Target, a bacterial PIN domain-containing protein (possibly one domain of it): MRVVFDTTLLVAAARSIRGASYALLARLPDPAFQTVISVAVFTEYRAVLLRPENLRHRTAHEAEGFLDFLISTSQLQEVYFRWRPALPDPDDDLILELAVAARCRYIVTHNLRDFQGADQWGIATVTPGDFLKLIQKTT

Starting nanobody, numbered sequentially along the chain rather than by an antibody scheme: QVQLQESGGGLVQPGGSLRLSCAASGTIARILQMGWYRQAPGKERELVASIYPNGRTTYAESVEGRFTISRDNVKNTLYLQMNSLKPEDTAMYYCRDGFGGSWGQGTQVTVSS

Backbone model:
Amino acid sequence: MRVVFDTTLLVAAARSIRGASYALLARLPDPAFQTVISVAVFTEYRAVLLRPENLRHRTAHEAEGFLDFLISTSQLQEVYFRWRPALPDPDDDLILELAVAARCRYIVTHNLRDFQGADQWGIATVTPGDFLKLIQKTT
Amino acid sequence: QVQLQESGGGLVQPGGSLRLSCAASGTIARILQMGWYRQAPGKERELVASIYPNGRTTYAESVEGRFTISRDNVKNTLYLQMNSLKPEDTAMYYCRDGFGGSWGQGTQVTVSS
């Protein structure tokens, strides 16, 4: 199944290695799911992870190495920017557009309310914790 | 914080081999980014090699072809096979959890006749 990781998942993983967000990144690649990225979403990932508050103890080289790993395990999806209604947060629009274009089953996010209505495209929104439980049951 | 414990360092002749190990504890999750760094006396600590859960690796140019990094994802154990050792490989070798930020205490490798 194809999924999109929301930027909130990456931020949570950068702040704690003990949560489901980190555990999901550390499973890549996993036969139970395929992460997808677009140029726009990956650009957002990089910008956010290189901020000092999210970089923390890592060097920029280490953060770039992780981003290279993430792209190497993800499917690149071309996204045509369209004139559809914006979500409240413009960064959430990038995530939803990718999920629709790639026909993803899930958006994995800590901000479920920001993606209300995604189900009209057949896309479920789940927390990292619930997604981790879901893929453990289906193996 | 993950705790890291290196082993396998020692004294070896030029052209010899050593295998370093790093055991991780303090987590049940797979460690996302693991690596080996080294520091020779009077020099900056430098990256030797890094590895990700899918086996993707990077190597410093000075060790490529001679050193092989590997990992056991189940045990969270990191390895460095060092072949064709040279005196310039003499250094303290450190295990690193690159994403989590932990360092090991180091293990000394000395290459001398």

The site is a largely helical patch of the target. A13, A14, Y22, L25, A26, F66 and F69 form a hydrophobic surface, bordered by E62 and by loops carrying I17, L28, P29, H57 and R58. The starting binder covers this surface with L32 from CDR1, Y52, P53 and N54 from CDR2, and F99 from CDR3, while its Y37 and R96 engage target E62. All structures, and all effects on binding, are computational predictions rather than measurements. Each design makes several swaps in the binder and is compared with the working design, the best one so far.

Y52→I/P53→Y/G98→W/G100→M sharply reduces predicted binding. No reliable pose emerges, so the new contacts are unknown. The swaps remove the tyrosine lying against target G65, F66 and F69, and replace two CDR3 glycines near target H57 with large residues. Either lost packing or crowding could be responsible.

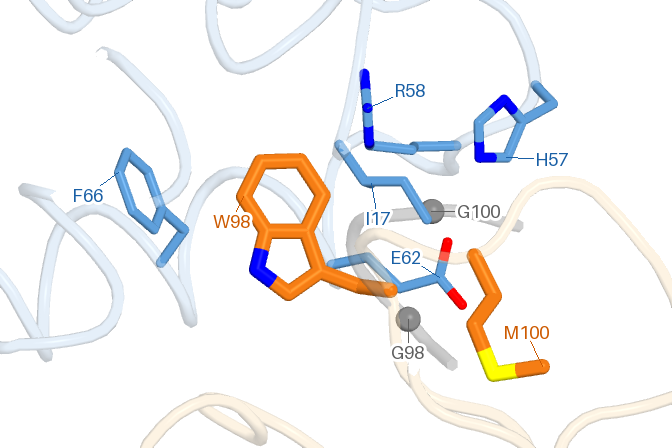
Binder swaps G98→W and G100→M near target H57, R58 and E62, with old side chains in gray, new ones in orange and target residues in blue. These views use one predicted model apiece and draw its polar contacts as dashes; the description keeps to bonds found in a majority of the models.

With I31→M/L32→I/Y52→L/G101→E, the modelled interface deteriorates. Binder L52 still packs on target G65, F66 and F69, but has no hydroxyl to continue the tyrosine's hydrogen bonds to the target backbone. Binder I32 no longer reaches target F69, E101 loses the glycine's backbone hydrogen bond to target H57, and M31 stays peripheral. The starting sequence remains the working design.

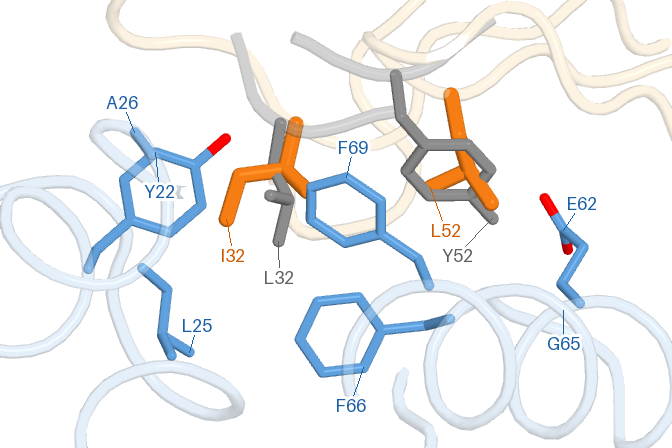
L32→I and Y52→L beside target Y22, L25, A26, G65, F66 and F69.

L32→I/F99→W is expected to enhance affinity and becomes the working design. In CDR3, W99 keeps the phenylalanine's packing on target A13, A14, Y22, R58 and F66 and adds a hydrogen bond to the backbone of target A13. An indole offers both a broader face and a hydrogen-bond donor, which plausibly suits this pocket. Binder I32 reproduces the leucine's contacts, so the tryptophan is the likelier contributor, although it is not tested alone.

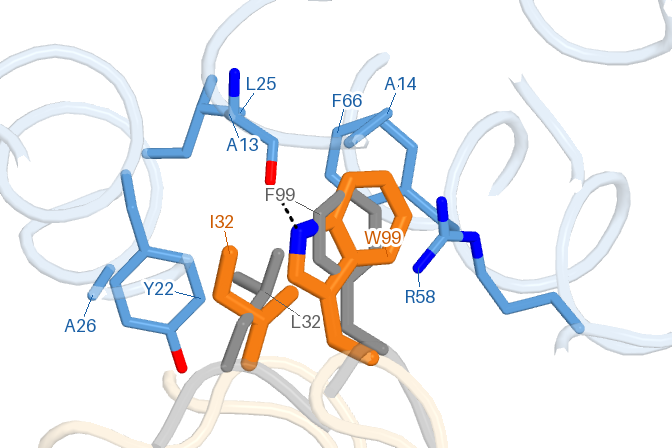
F99→W and L32→I among target A13, A14, Y22, L25, A26 and F66.

P53→F/R96→K gives a much poorer predicted binder. Binder K96 preserves the salt bridge to target E62 and the hydrogen bond to the target H57 backbone, and F53 extends its packing from target F69 to A26, R27 and L28. Binder Q33 loses its hold on target E62 and N54 leaves target T73, but the contacts do not readily explain so large a decline.

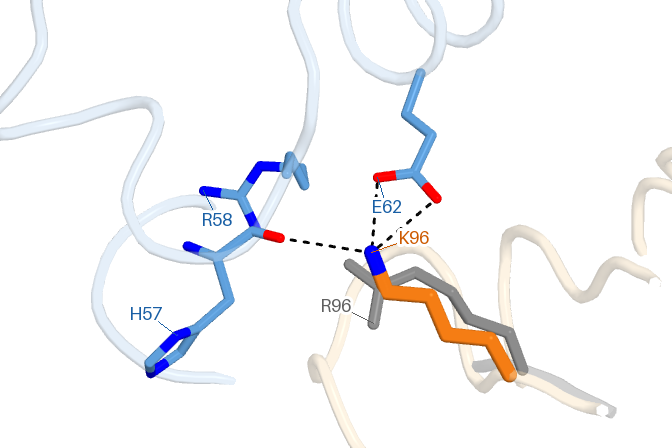
R96→K beside target H57, R58 and E62.

Predicted binding is improved by I31→K/R56→K/G98→P/G100→E, and all four swaps are carried forward. Where the CDR3 glycines made only glancing contact, P98 now packs on target E62 and E100 on target I17. Proline may also stiffen the loop. Binder K31 stays at the margin, and K56 gives up the arginine's salt bridge to target D68, so that ion pair appears dispensable here.

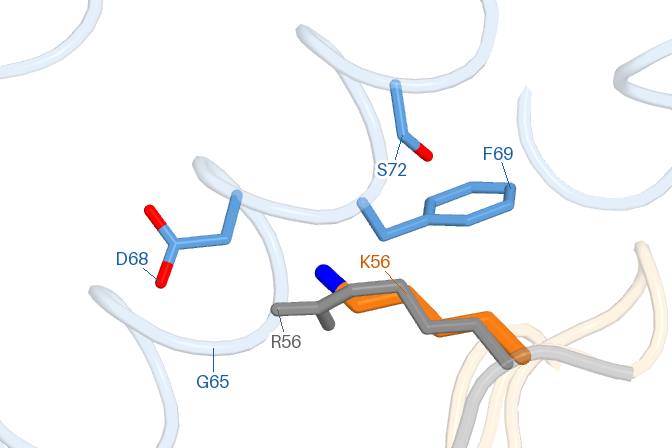
R56→K near target D68, F69 and S72.

Q33→E/P53→S/P98→G/W99→F is computed to be unfavorable. Binder Q33 had hydrogen-bonded to the backbone of target E62, whereas E33 forms a salt bridge with target R58 but brings its negative charge close to E62. Binder S53 loses the proline's packing on target A26 and F69, and G98 loses that on target E62. F99 touches the same pocket residues as the tryptophan, with a smaller ring.

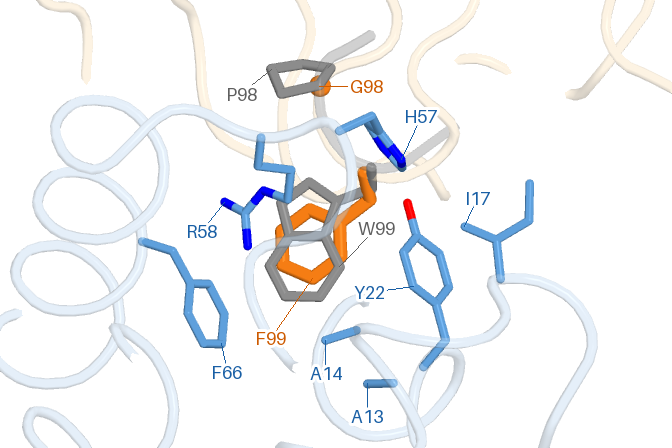
W99→F and P98→G near target A13, A14, Y22, H57, R58 and F66.

R30→N/I32→L/W99→F/E100→G is expected to reduce affinity. Three of these swaps restore starting residues. Binder L32 and F99 pack on the same target residues as their predecessors, and position 30 remains peripheral. The clearest losses are the packing of position 100 on target I17 and of binder R96 on target E62. The result is consistent with a preference for W99 and a side chain at 100, without separating the two.

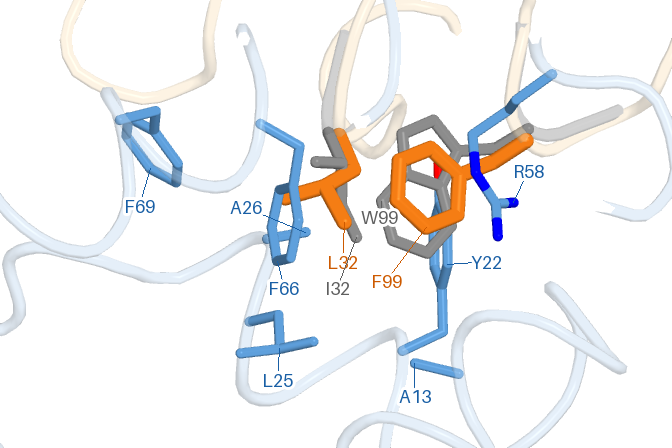
W99→F and I32→L against target A13, Y22, L25, A26, F66 and F69.

The modelled interface deteriorates severely with Q33→R/Y52→D/N54→G/P98→L, leaving no credible pose. In the working design, Y52 covers target G65 and F69, and N54 rests on target P29, F69 and T73. Aspartate and glycine would strip much of this cover and put a charge beside an aromatic surface. Binder R33 might also be repelled by target R58.

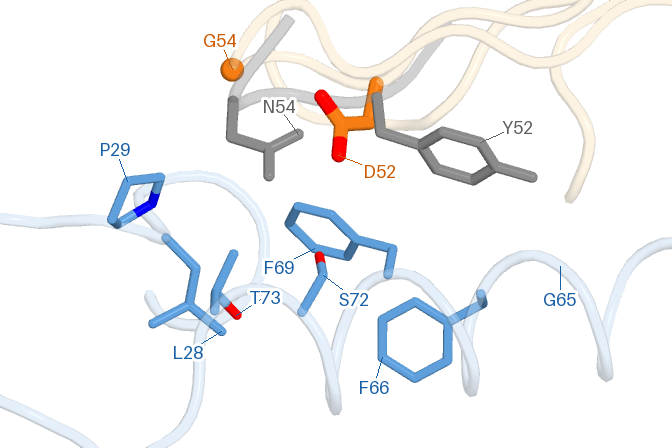
Y52→D and N54→G, laid onto the working design's pose, near target P29, G65, F69 and T73.

Q33→L/P53→D/N54→D/K56→R is likewise computed to be strongly unfavorable, and the binder cannot be placed with confidence. Leucine at 33 lacks the amide with which glutamine can bond to the target E62 backbone. Two adjacent aspartates would face target A26, P29 and F69, a nonpolar surface that offers little compensation for desolvating them. R56 merely restores the starting residue.

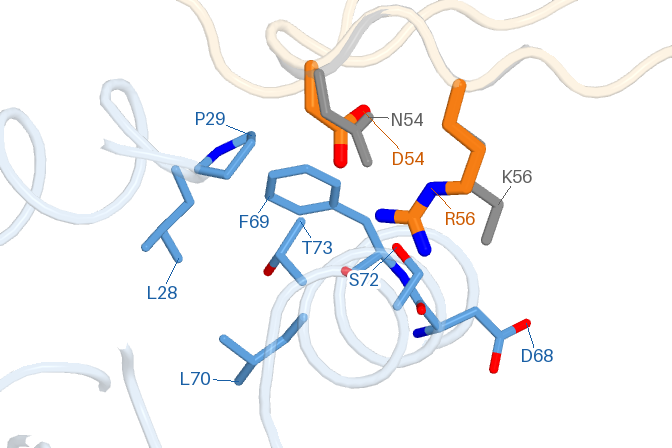
N54→D and K56→R, laid onto the working design's pose, near target P29, D68, F69 and T73.

For I32→V/N54→L/P98→Q/G101→R, predicted binding is greatly reduced, again without a dependable pose. Valine shortens the side chain that sits among target Y22, L25, A26 and F66, and arginine at 101 would bring a positive charge toward the target loop bearing R56 and R58. The swaps at 54 and 98 also alter residues that pack on the target, so the cause is unresolved.

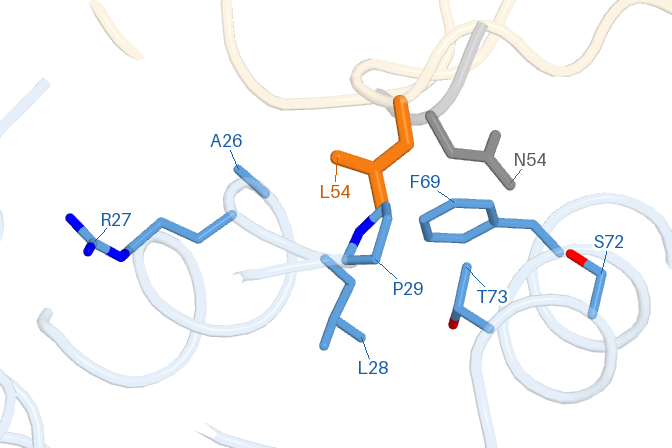
N54→L, laid onto the working design's pose, near target P29, F69 and T73.

Q33→F/P53→S/P98→G/W99→F yields a far poorer predicted binder. Binder F33 packs on target E62 in place of the glutamine's hydrogen bond. S53 exchanges packing for a hydrogen bond to the target A26 backbone, while G98 and F99 both offer less surface than before. This design differs from the earlier Q33→E design only at position 33 and falls further, suggesting that an aromatic ring suits this charged corner even less than a carboxylate.

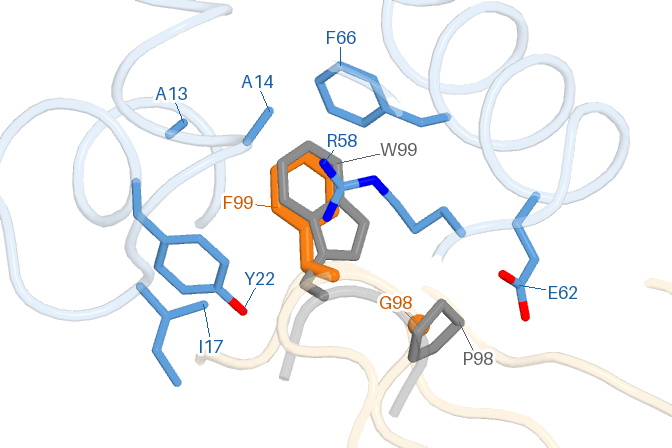
W99→F and P98→G near target A13, A14, Y22, R58, E62 and F66.

R30→W/P53→D/R96→Y/G101→Y is expected to reduce affinity substantially, and no consistent pose is found. Tyrosine at 96 cannot maintain the salt bridge to target E62, and aspartate again replaces the proline against target A26 and F69. Large rings at positions 30 and 101, which previously only grazed the target, may add strain.

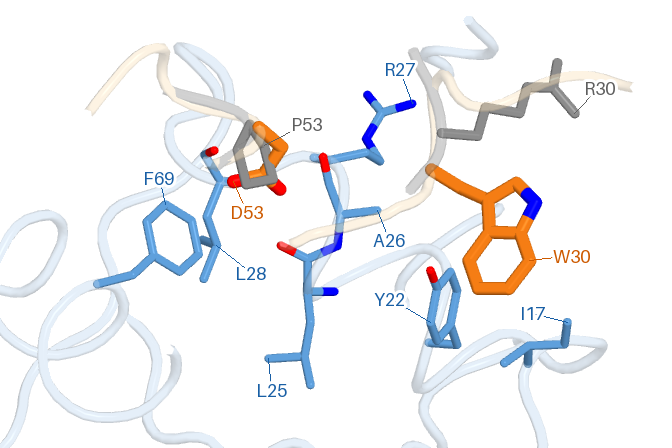
R30→W and P53→D, laid onto the working design's pose, near target Y22, A26, R27 and F69.

With I28→D/P53→N/G55→K/P98→V, the modelled interface improves, making this the working design. Binder N53 keeps the proline's packing on target A26 and F69 and adds hydrogen bonds to the backbone of target L25, A26 and L28. Carbonyls exposed where a helix ends are natural partners for a neutral amide. Binder K55 packs on target P29 and bonds to its backbone, where glycine made no lasting contact, although N54 leaves target P29 and F69. Binder V98 packs on target R58 as well as E62 and makes a backbone hydrogen bond to target H57. Binder D28 stays clear of the target.

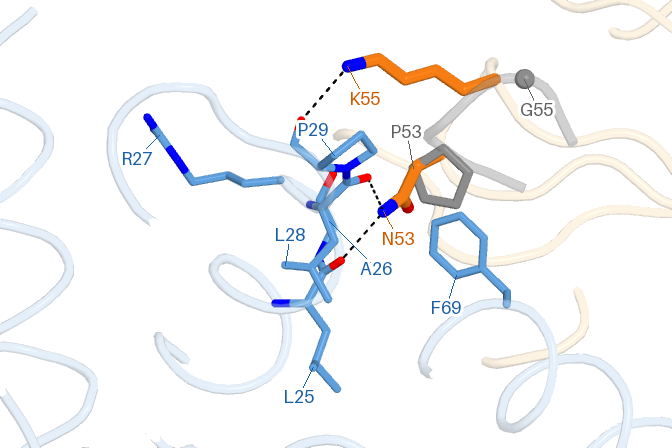
P53→N and G55→K beside target L25, A26, L28, P29 and F69.

R30→Y/N53→P is computed to be unfavorable. Proline restores the earlier packing at 53 but cannot donate hydrogen bonds, so those to the target backbone disappear. Binder K55 also releases target P29, and N54 returns to it. Binder Y30 removes a like-charge approach to target R27 and makes a backbone hydrogen bond to target Y22, but no longer packs on target A26.

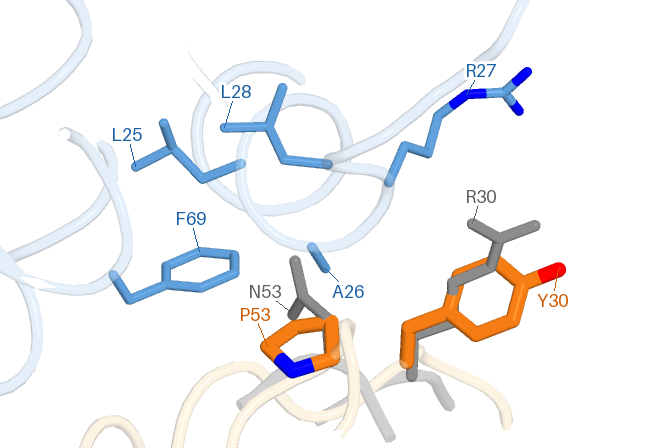
N53→P and R30→Y near target L25, A26, R27, L28 and F69.

Predicted binding is drastically reduced by Y52→R/N53→D/E100→M/G101→S, for which no trustworthy pose is obtained. Aspartate matches asparagine in size, but its carboxylate cannot donate to backbone carbonyls and would probably be repelled by them. Arginine at 52 puts another charge against target F66 and F69. The two CDR3 swaps, near target I17 and H57, cannot be judged separately.

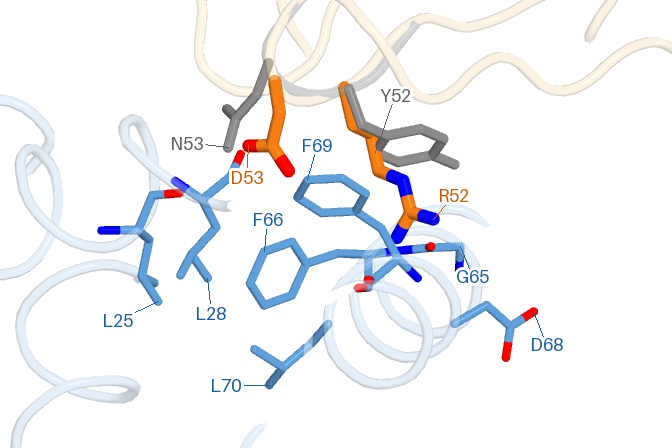
N53→D and Y52→R, laid onto the working design's pose, near target L25, L28, G65, F66 and F69.

K31→N/N53→S gives a poorer predicted binder. Position 31 only brushes target Y22 with either residue, which points to position 53. The shorter serine retains the hydrogen bond to the target L28 backbone but loses those to L25 and A26, along with the packing on A26 and F69. As with proline at 53, binder K55 comes away from target P29, suggesting that N53 also helps position the loop.

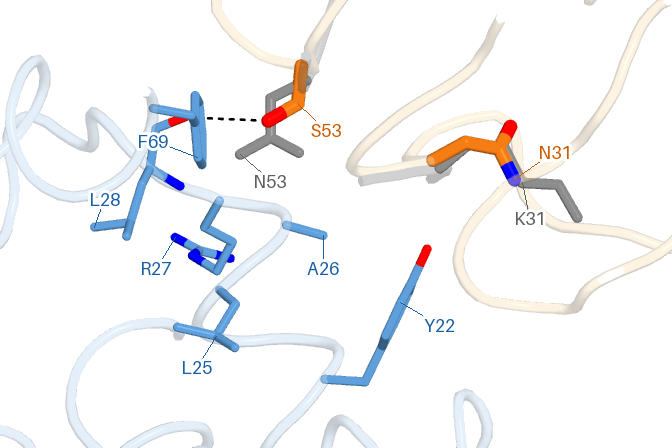
N53→S and K31→N near target Y22, L25, A26, L28 and F69.

E100→T/G101→L leaves predicted binding essentially unchanged, and the working design is retained. Binder T100 still packs on target I17, so a negative charge seems unnecessary there. L101 adds packing on target R56, H57 and R58, but both positions lose their backbone hydrogen bonds to target H57. These gains and losses may roughly cancel.

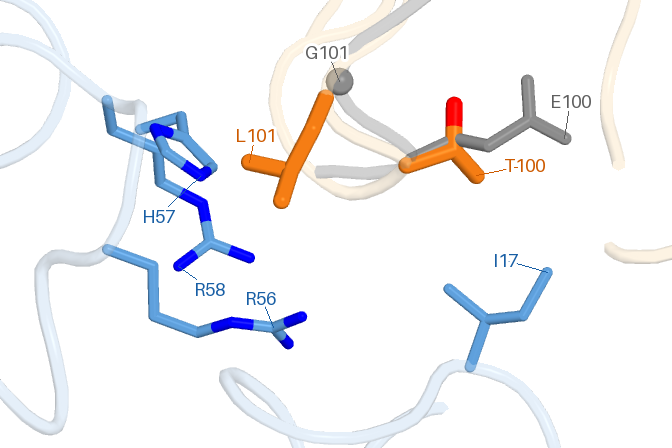
G101→L and E100→T beside target I17, R56, H57 and R58.

The best design overall carries I28→D/I31→K/L32→I/P53→N/G55→K/R56→K/G98→V/F99→W/G100→E. It has a confidently modelled interface and is a far better predicted binder than the start.

Final sequence: QVQLQESGGGLVQPGGSLRLSCAASGTDARKIQMGWYRQAPGKERELVASIYNNKKTTYAESVEGRFTISRDNVKNTLYLQMNSLKPEDTAMYYCRDVWEGSWGQGTQVTVSS

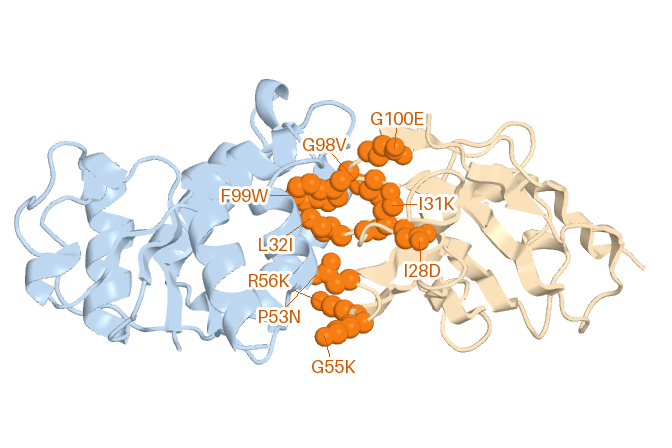
The final complex, with the target in pale blue, the binder in pale orange and side chains that differ from the start as orange spheres.

The predictions favor a binder that covers the target's hydrophobic surface and hydrogen-bonds to the backbone around it, though no swap was tested alone. The core calls for a large aromatic at binder position 99, preferably tryptophan, against target A13, A14, Y22 and F66. It also favors isoleucine or leucine at 32, against target Y22, L25 and A26, and tyrosine at 52, over target G65, F66 and F69. At one edge, asparagine is preferred at 53 for the backbone of target L25, A26 and L28, with K55 reaching target P29. At the other, binder Q33, Y37 and R96 provide polar partners for target E62, while V98 and a side chain at 100 add packing on target R58 and I17.

Designs are predicted to fare worse with aspartate at 52 to 54, with serine or an aromatic at 53, or with Y52, Q33 or R96 replaced. Extra contacts alone are a poor guide, since neither F53 nor L101 comes with a predicted gain.